# Reading a minibinder interface, one substitution at a time

The target is a zinc ribbon domain-containing protein from Streptomycetaceae: MSAVDAVDAVSVPGAGGAVAALEAPPVPCPLCRVPADPVTLRCPSCREDLSVLFRLRYAGRIDYNRALEALAAGEGPLALGLLHRAVAAEPGLRPARDLLESLGGAGPEGGEPVGREGDTP

The starting design is a 93-residue minibinder: GELFYRLASEEQRRRYEELRREFEEAGYVFEMYFEEEDEYEPLIVFSVRLEDLGGEEELEVEYEYSVPLSREDIQLLISAHLSLFERKLARLR

Predicted complex (target, then binder):
């Protein structure tokens, strides 16, 4: 088993064992109605930078995917904080809720003691 | 309506009003607004609409947020859309 298996094989009771990153479908450009480039986050037609829109729309999934990366890196407390943020941002994000439950969810909620500036990583 | 004016900065309100006026002169209705949603899950809905008065084209983007956005995020959302549509107007001229 590899370090990736630690992320993919995180003890998820009843869940089959492998945990994959969630897709964050490209945000449609408000002007051109075409999907943003998934890598650059720019509209391929008008070249506008849509990264803010992507971040605001997929905050839950972004945090979930970062939690998987943290688990792969052996950073359990960071992963738990990111999962709490993901569930807070997107309450219906079932993979994040399931993973959080499988890890015990005992850690404090990420970032909540710092309310003034928001949570700046 | 009035929620947008409470959330936008003074400078953003001026940019928005100027942009609305310029679009109207070009034959379009342009609107940006926030709505509070109490009914089920989304707390705030942000909408941007551009409608051709000739009735041929309508652009509408709607964002639903289930958690309150910070003021900074709201400012970024407004500024991003103001800039996008200012460029759109420039291309129509």
């Amino acid at each position: 088993m590899s370090a990736v298996d630690a992320v993919d094989a995180v003890s998820v009771p009843g869940a089959g064992g492998a945990v994959a990153a969630l897709e964050a479908p490209p945000v449609p450009c408000p002007l051109c109605r075409v999907p943003a480039d998934p890598v650059t986050l720019r509209c391929p037609s008008c070249r506008e930078d849509l990264s803010v829109l992507f971040r605001l729309r997929y905050a839950g999934r972004i945090d979930y995917n970062r939690a998987l990366e943290a688990l792969a890196a052996g950073e359990g407390p960071l992963a738990l904080g990111l999962l709490h943020r993901a569930v807070a941002a997107e309450p219906g994000l079932r993979p994040a809720r399931d993973l959080l439950e499988s890890l015990g969810g005992a850690g404090p909620e990420g970032g909540e003691p710092v309310g003034r500036e928001g949570d700046t990583p | 309506g009035e929620l947008f004016y409470r959330l936008a900065s003074e400078e953003q309100r001026r940019r928005y009003e100027e942009l609305r006026r310029e679009f109207e002169e070009a034959g379009y209705v342009f609107e940006m607004y926030f709505e509070e949603e109490d009914e089920y899950e989304p707390l705030i809905v942000f909408s941007v609409r551009l409608e051709d008065l000739g009735g041929e084209e309508e652009l509408e983007v709607e964002y639903e947020y289930s958690v309150p956005l910070s003021r900074e995020d709201i400012q970024l959302l407004i500024s991003a859309h103001l800039s996008l549509f200012e460029r759109k107007l420039a291309r129509l001229r």

The site on the target includes a loop running from P28 to R33, a stretch from C46 to A59 that becomes helical, and a patch from A88 to P91. The binder faces it mainly with its third strand, its third helix and the loop between them. All structures and binding outcomes here are computed predictions, not measurements. Each variant is compared with the baseline, the best design so far.

## 1. R91I

The binder's R91, on helix 3, only grazes target C46. Does R91I damage the interface?

Yes, predicted binding suffers, and the variant has no reliable modelled pose. So faint a contact does not explain the loss, though isoleucine may be poorly suited to a position at the interface's edge.

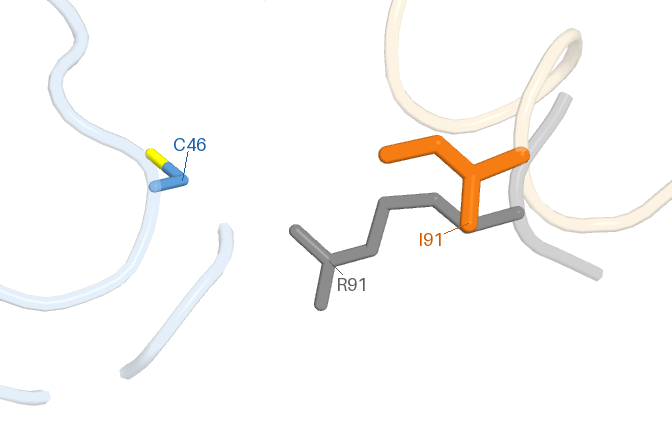
R91I near target C46, with the old side chain gray, the new one orange and target residues blue. Each close-up shows one of several predicted models, with close polar atoms joined by dashes; some don't hold up in repeat predictions, and the text doesn't count them.

## 2. P68G

The binder's P68 lies in the loop after strand 3 and makes no lasting target contact. Will the target be bound less tightly after P68G?

No, it is predicted to be bound more tightly, and P68G enters the baseline. G68 brushes target A88, A89 and P91. Binder V67 leaves target A89, but Y63 gains a hydrogen bond to the backbone of target P28, Y65 reaches target R57, and S66 meets target E90. Glycine's flexibility probably lets the neighboring strand settle.

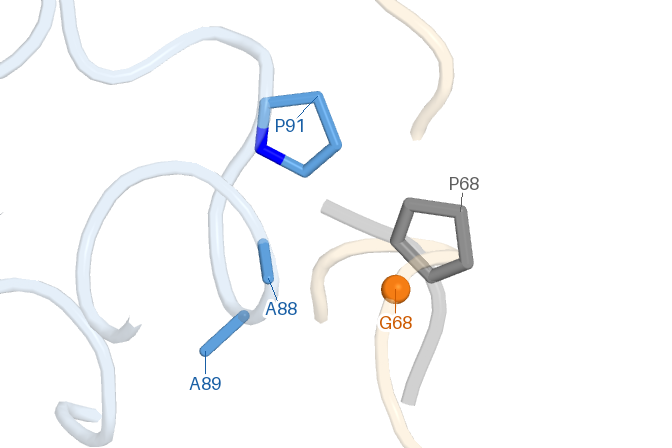
P68G beside target A88, A89 and P91, with the old binder laid onto the new pose.

## 3. F85L

On helix 3, the binder's F85 rests against target P30 and L31. Is the F85L variant worse at binding than the baseline?

Yes, it is predicted to be worse. Leucine keeps L31 but loses P30, suggesting that the larger ring covers this nonpolar loop better.

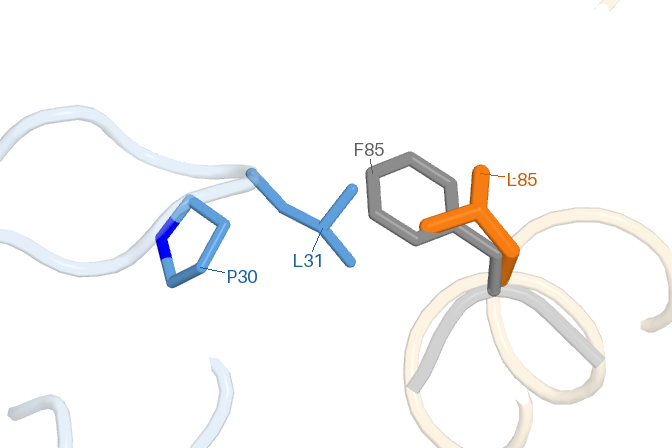
F85L beside target P30 and L31.

## 4. Y65F

The binder's Y65, on strand 3, lies against target L56 and R57. Does Y65F compromise binding?

Yes, the prediction is that it does. Phenylalanine touches the same residues, so the contacts leave the cost of removing the hydroxyl unexplained.

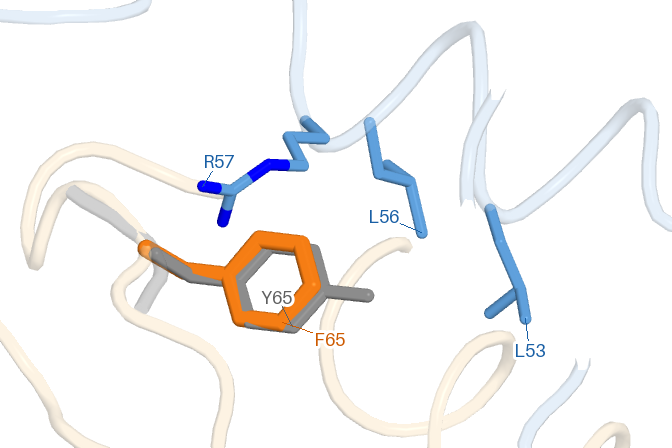
Y65F among target L53, L56 and R57.

## 5. Y65A

Y65A removes the whole ring that meets target L56 and R57. What is the effect on affinity?

Predicted affinity decreases. A65 has no stable contact, and binder Y63 picks up target R57 while losing its hydrogen bond to target P28. Since phenylalanine also falls short, both ring and hydroxyl appear to matter.

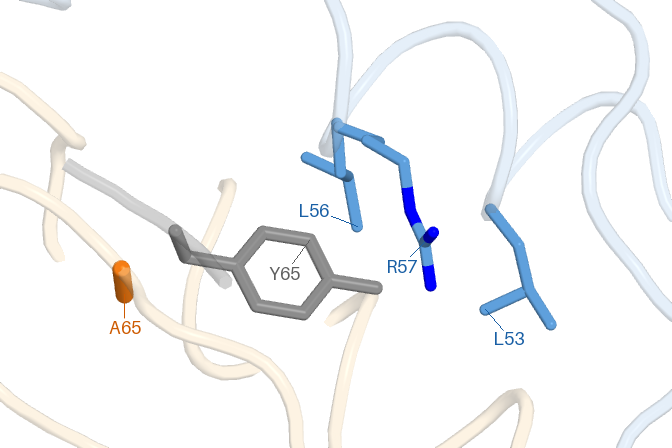
Y65A among target L53, L56 and R57.

## 6. Y63F

On the same strand, the binder's Y63 touches target P28 and hydrogen-bonds to its backbone. How does predicted affinity change with Y63F?

It holds steady, and the baseline keeps tyrosine. F63 lacks the hydrogen bond but lies against both P28 and P30, so added nonpolar contact may compensate.

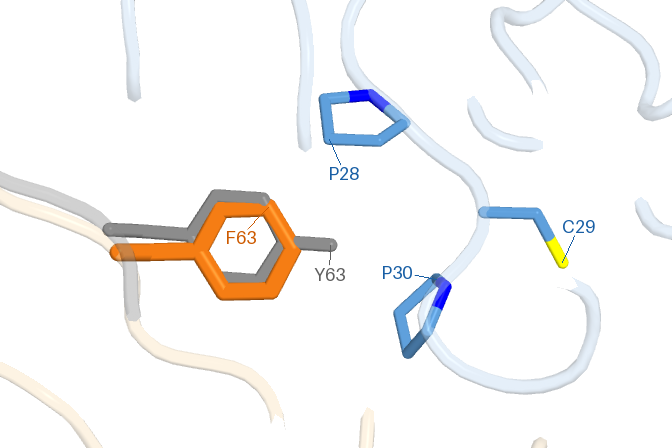
Y63F beside target P28, C29 and P30.

## 7. S66P

The binder's S66, late in strand 3, hydrogen-bonds to the backbone of target A89 and touches E90. Does S66P damage the interface?

No, it likely benefits predicted binding, and it joins P68G in the baseline. P66 sits against target R57 and E90. Binder G68 now forms a backbone-to-backbone hydrogen bond with target A89, while V67 meets target P91 and L69 meets target L56. Binder V61 and L77 lose target P30 and L56, respectively. Proline's rigidity may hold the following loop in a shape that fits.

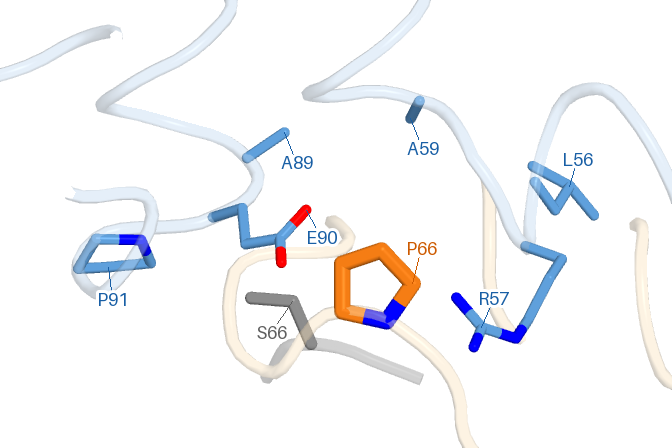
S66P near target R57, A89, E90 and P91.

## 8. L84E

The binder's L84, on helix 3, nestles among target P30, E48 and L50. Will the target be bound less tightly after L84E?

Yes, far less tightly by prediction, and no dependable pose emerges. A negative charge would plausibly be costly among nonpolar side chains and beside the acidic E48.

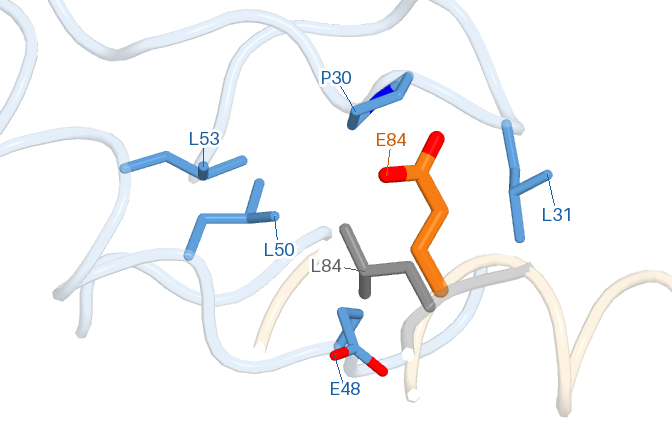
L84E among target P30, L31, E48 and L50.

## 9. L84M

L84M instead swaps the leucine facing target P30, E48 and L50 for methionine. Is this variant worse at binding than the baseline?

No, the two are predicted to be comparable, and leucine stays. M84 keeps those contacts, probably because it is similarly large and nonpolar. Elsewhere, binder Y63 and L77 gain target L53, V61 shifts from target R33 to P30, and binder R87 and R91 lose packing and a salt bridge, respectively, with target E48.

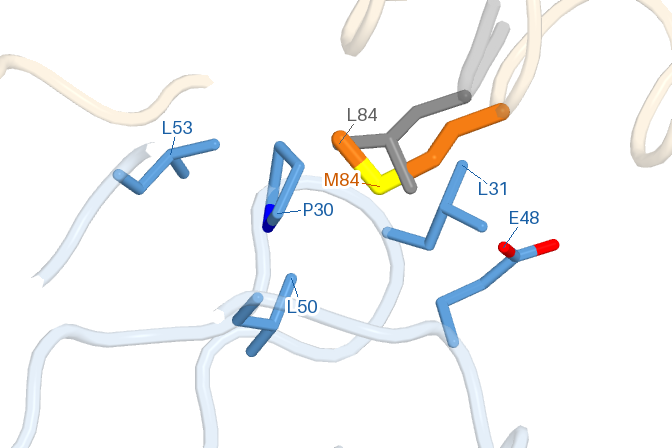
L84M among target P30, L31, E48 and L50.

## 10. L76P

Within helix 3, the binder's L76 leans on target V52 and L56. Does L76P compromise binding?

Yes, severely, according to the prediction. P76 retains only L56, binder Y63 loses target P28, and V61 slips from target R33 to P30. Proline cannot donate a helical backbone hydrogen bond, so it probably distorts the helix.

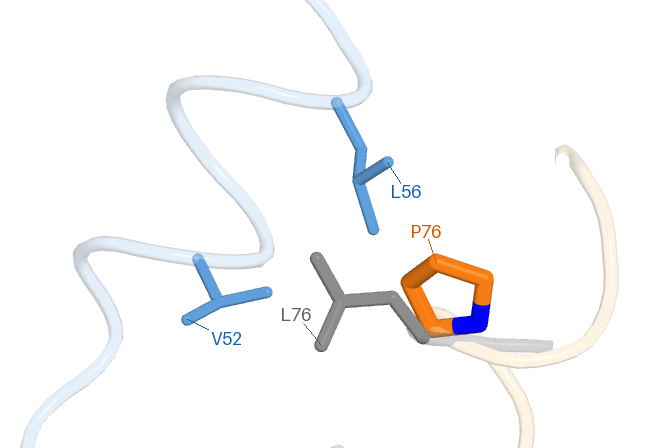
L76P beside target V52 and L56.

## 11. D73K

The binder's D73, early in helix 3, touches target L56. What is the effect of D73K on affinity?

Predicted affinity decreases sharply. K73 still meets L56, as L77 now does too, but the binder's strand loosens: Y63 loses target P30, E64 loses a backbone hydrogen bond to target R57, and P66 loses R57 as well. Lysine may be repelled by the target's R55 and R57, or may stabilize the start of the helix less well than aspartate.

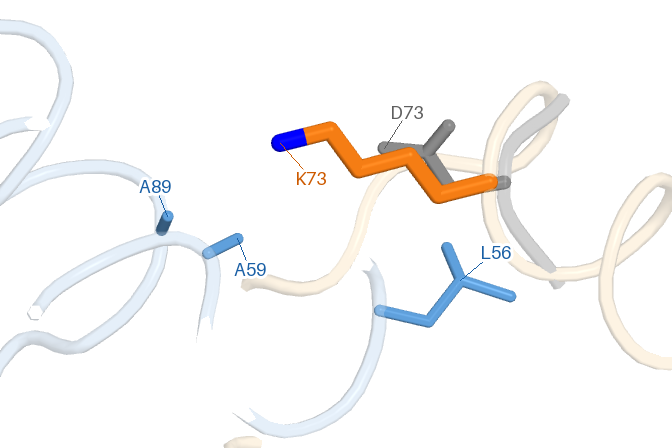
D73K near target L56, A59 and A89.

## 12. V61F

On strand 3, the binder's V61 contacts target R33. How does predicted affinity change with V61F?

It rises, and V61F joins P68G and S66P in the baseline. F61 lies on target P30, and binder L77 regains target L56, although F85 gives up P30 and binder R91 loses its salt bridge with target E48. Aromatic rings often pack well on proline, which may account for the gain.

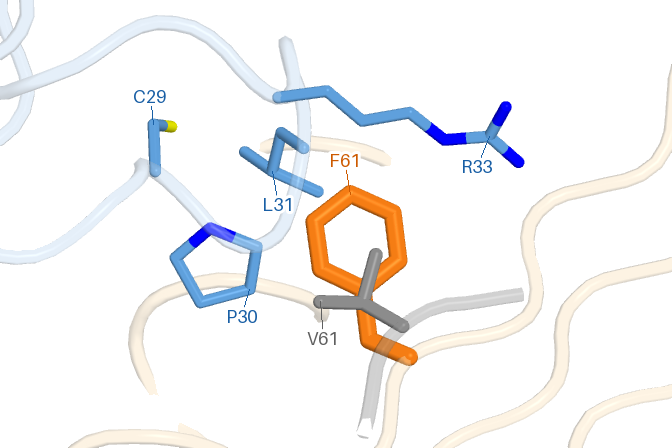
V61F beside target P30, L31 and R33.

## 13. L59I

The binder's L59, earlier on that strand, rests on target R33. Does L59I damage the interface?

No, predicted binding likely holds, and the baseline is unchanged. I59 touches target L31 instead, and binder R91 recovers its salt bridge with target E48. Either nonpolar side chain seems adequate here.

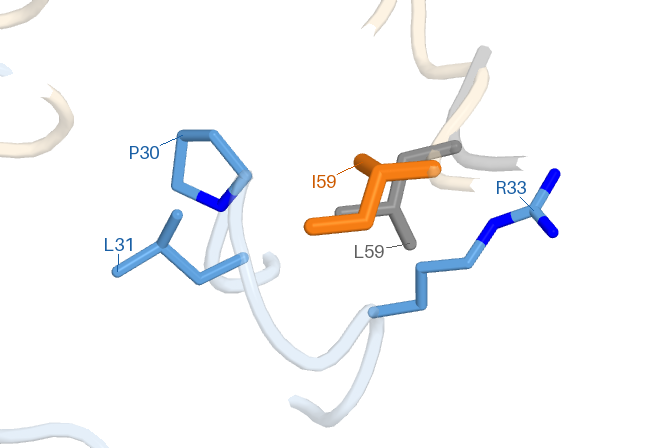
L59I beside target P30, L31 and R33.

## 14. L76E

In the current baseline, the binder's L76 only skims target V52, R55 and L56. Will the target be bound less tightly after L76E?

No, it is predicted to be bound about as tightly, so leucine remains. E76 touches V52 and forms a salt bridge with R55, and binder R91 pairs with target E48. Such bridges may repay little more than the cost of shedding water.

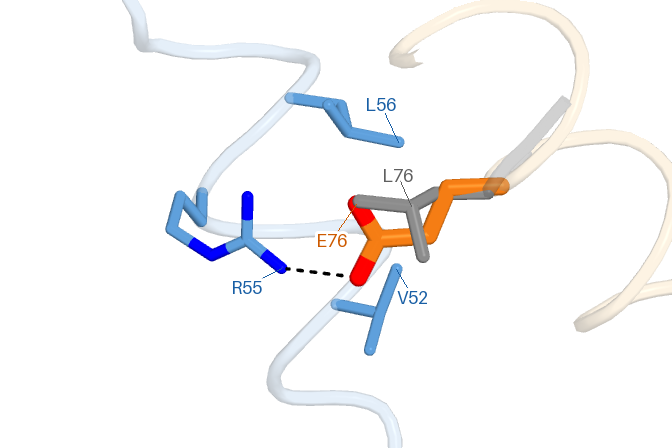
L76E beside target V52, R55 and L56.

## 15. L84A

The binder's L84 now contacts target P30, L31, E48 and L50. Is the L84A variant worse at binding than the baseline?

Yes, it is predicted to be worse. A84 reaches only L31, and although binder A80 gains target L53, L77 loses target L56. Together with the methionine and glutamate variants, this suggests a need for nonpolar bulk.

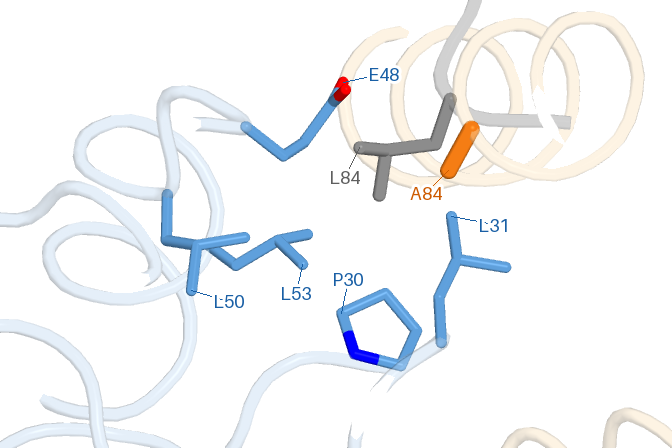
L84A among target P30, L31, E48 and L50.

## 16. L76V

L76V shortens the binder leucine that brushes target V52, R55 and L56. Does it compromise binding?

No, it matches the baseline in predicted binding and is not adopted. V76 rests on L56. With glutamate also tolerated, the earlier proline result probably reflects harm to the backbone.

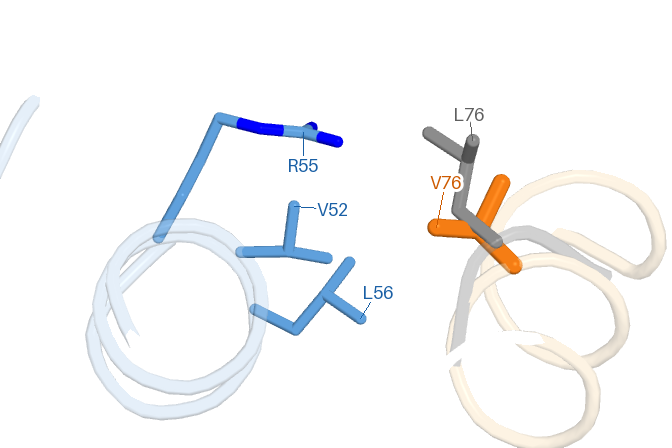
L76V beside target V52, R55 and L56.

## What this target wants

The best design carries V61F/S66P/P68G: GELFYRLASEEQRRRYEELRREFEEAGYVFEMYFEEEDEYEPLIVFSVRLEDLGGEEELEFEYEYPVGLSREDIQLLISAHLSLFERKLARLR

Its modelled interface is confident, and its predicted binding is far better than that of the starting design.

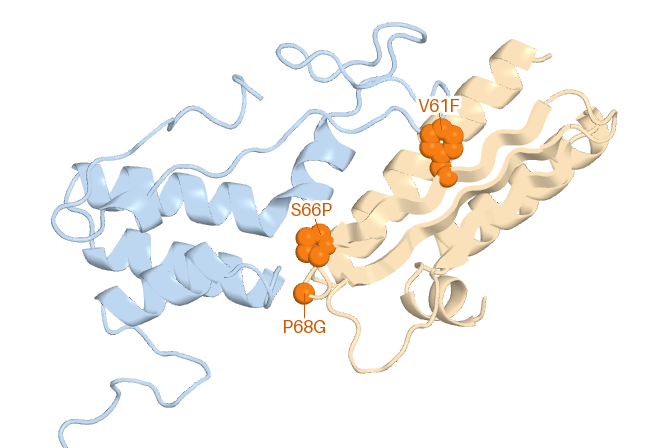
The final complex, with the target pale blue, the binder pale orange and the side chains that differ from the start as orange spheres.

The predictions favor generous nonpolar cover around target P30, L31 and L50: phenylalanine at binder positions 61 and 85, and leucine or methionine at 84. Position 63 accepts tyrosine or phenylalanine against target P28. Around target L56 and R57, they favor tyrosine at binder position 65 and aspartate over lysine at 73. Proline at 66 and glycine at 68 appear to fit the binder's loop against target A89 to P91.

Binder positions 59 and 76 are more forgiving, and added salt bridges bring no clear predicted gain. The predictions argue against glutamate or alanine at 84, leucine at 85, phenylalanine or alanine at 65, proline within the helix at 76, and isoleucine in place of the binder's R91.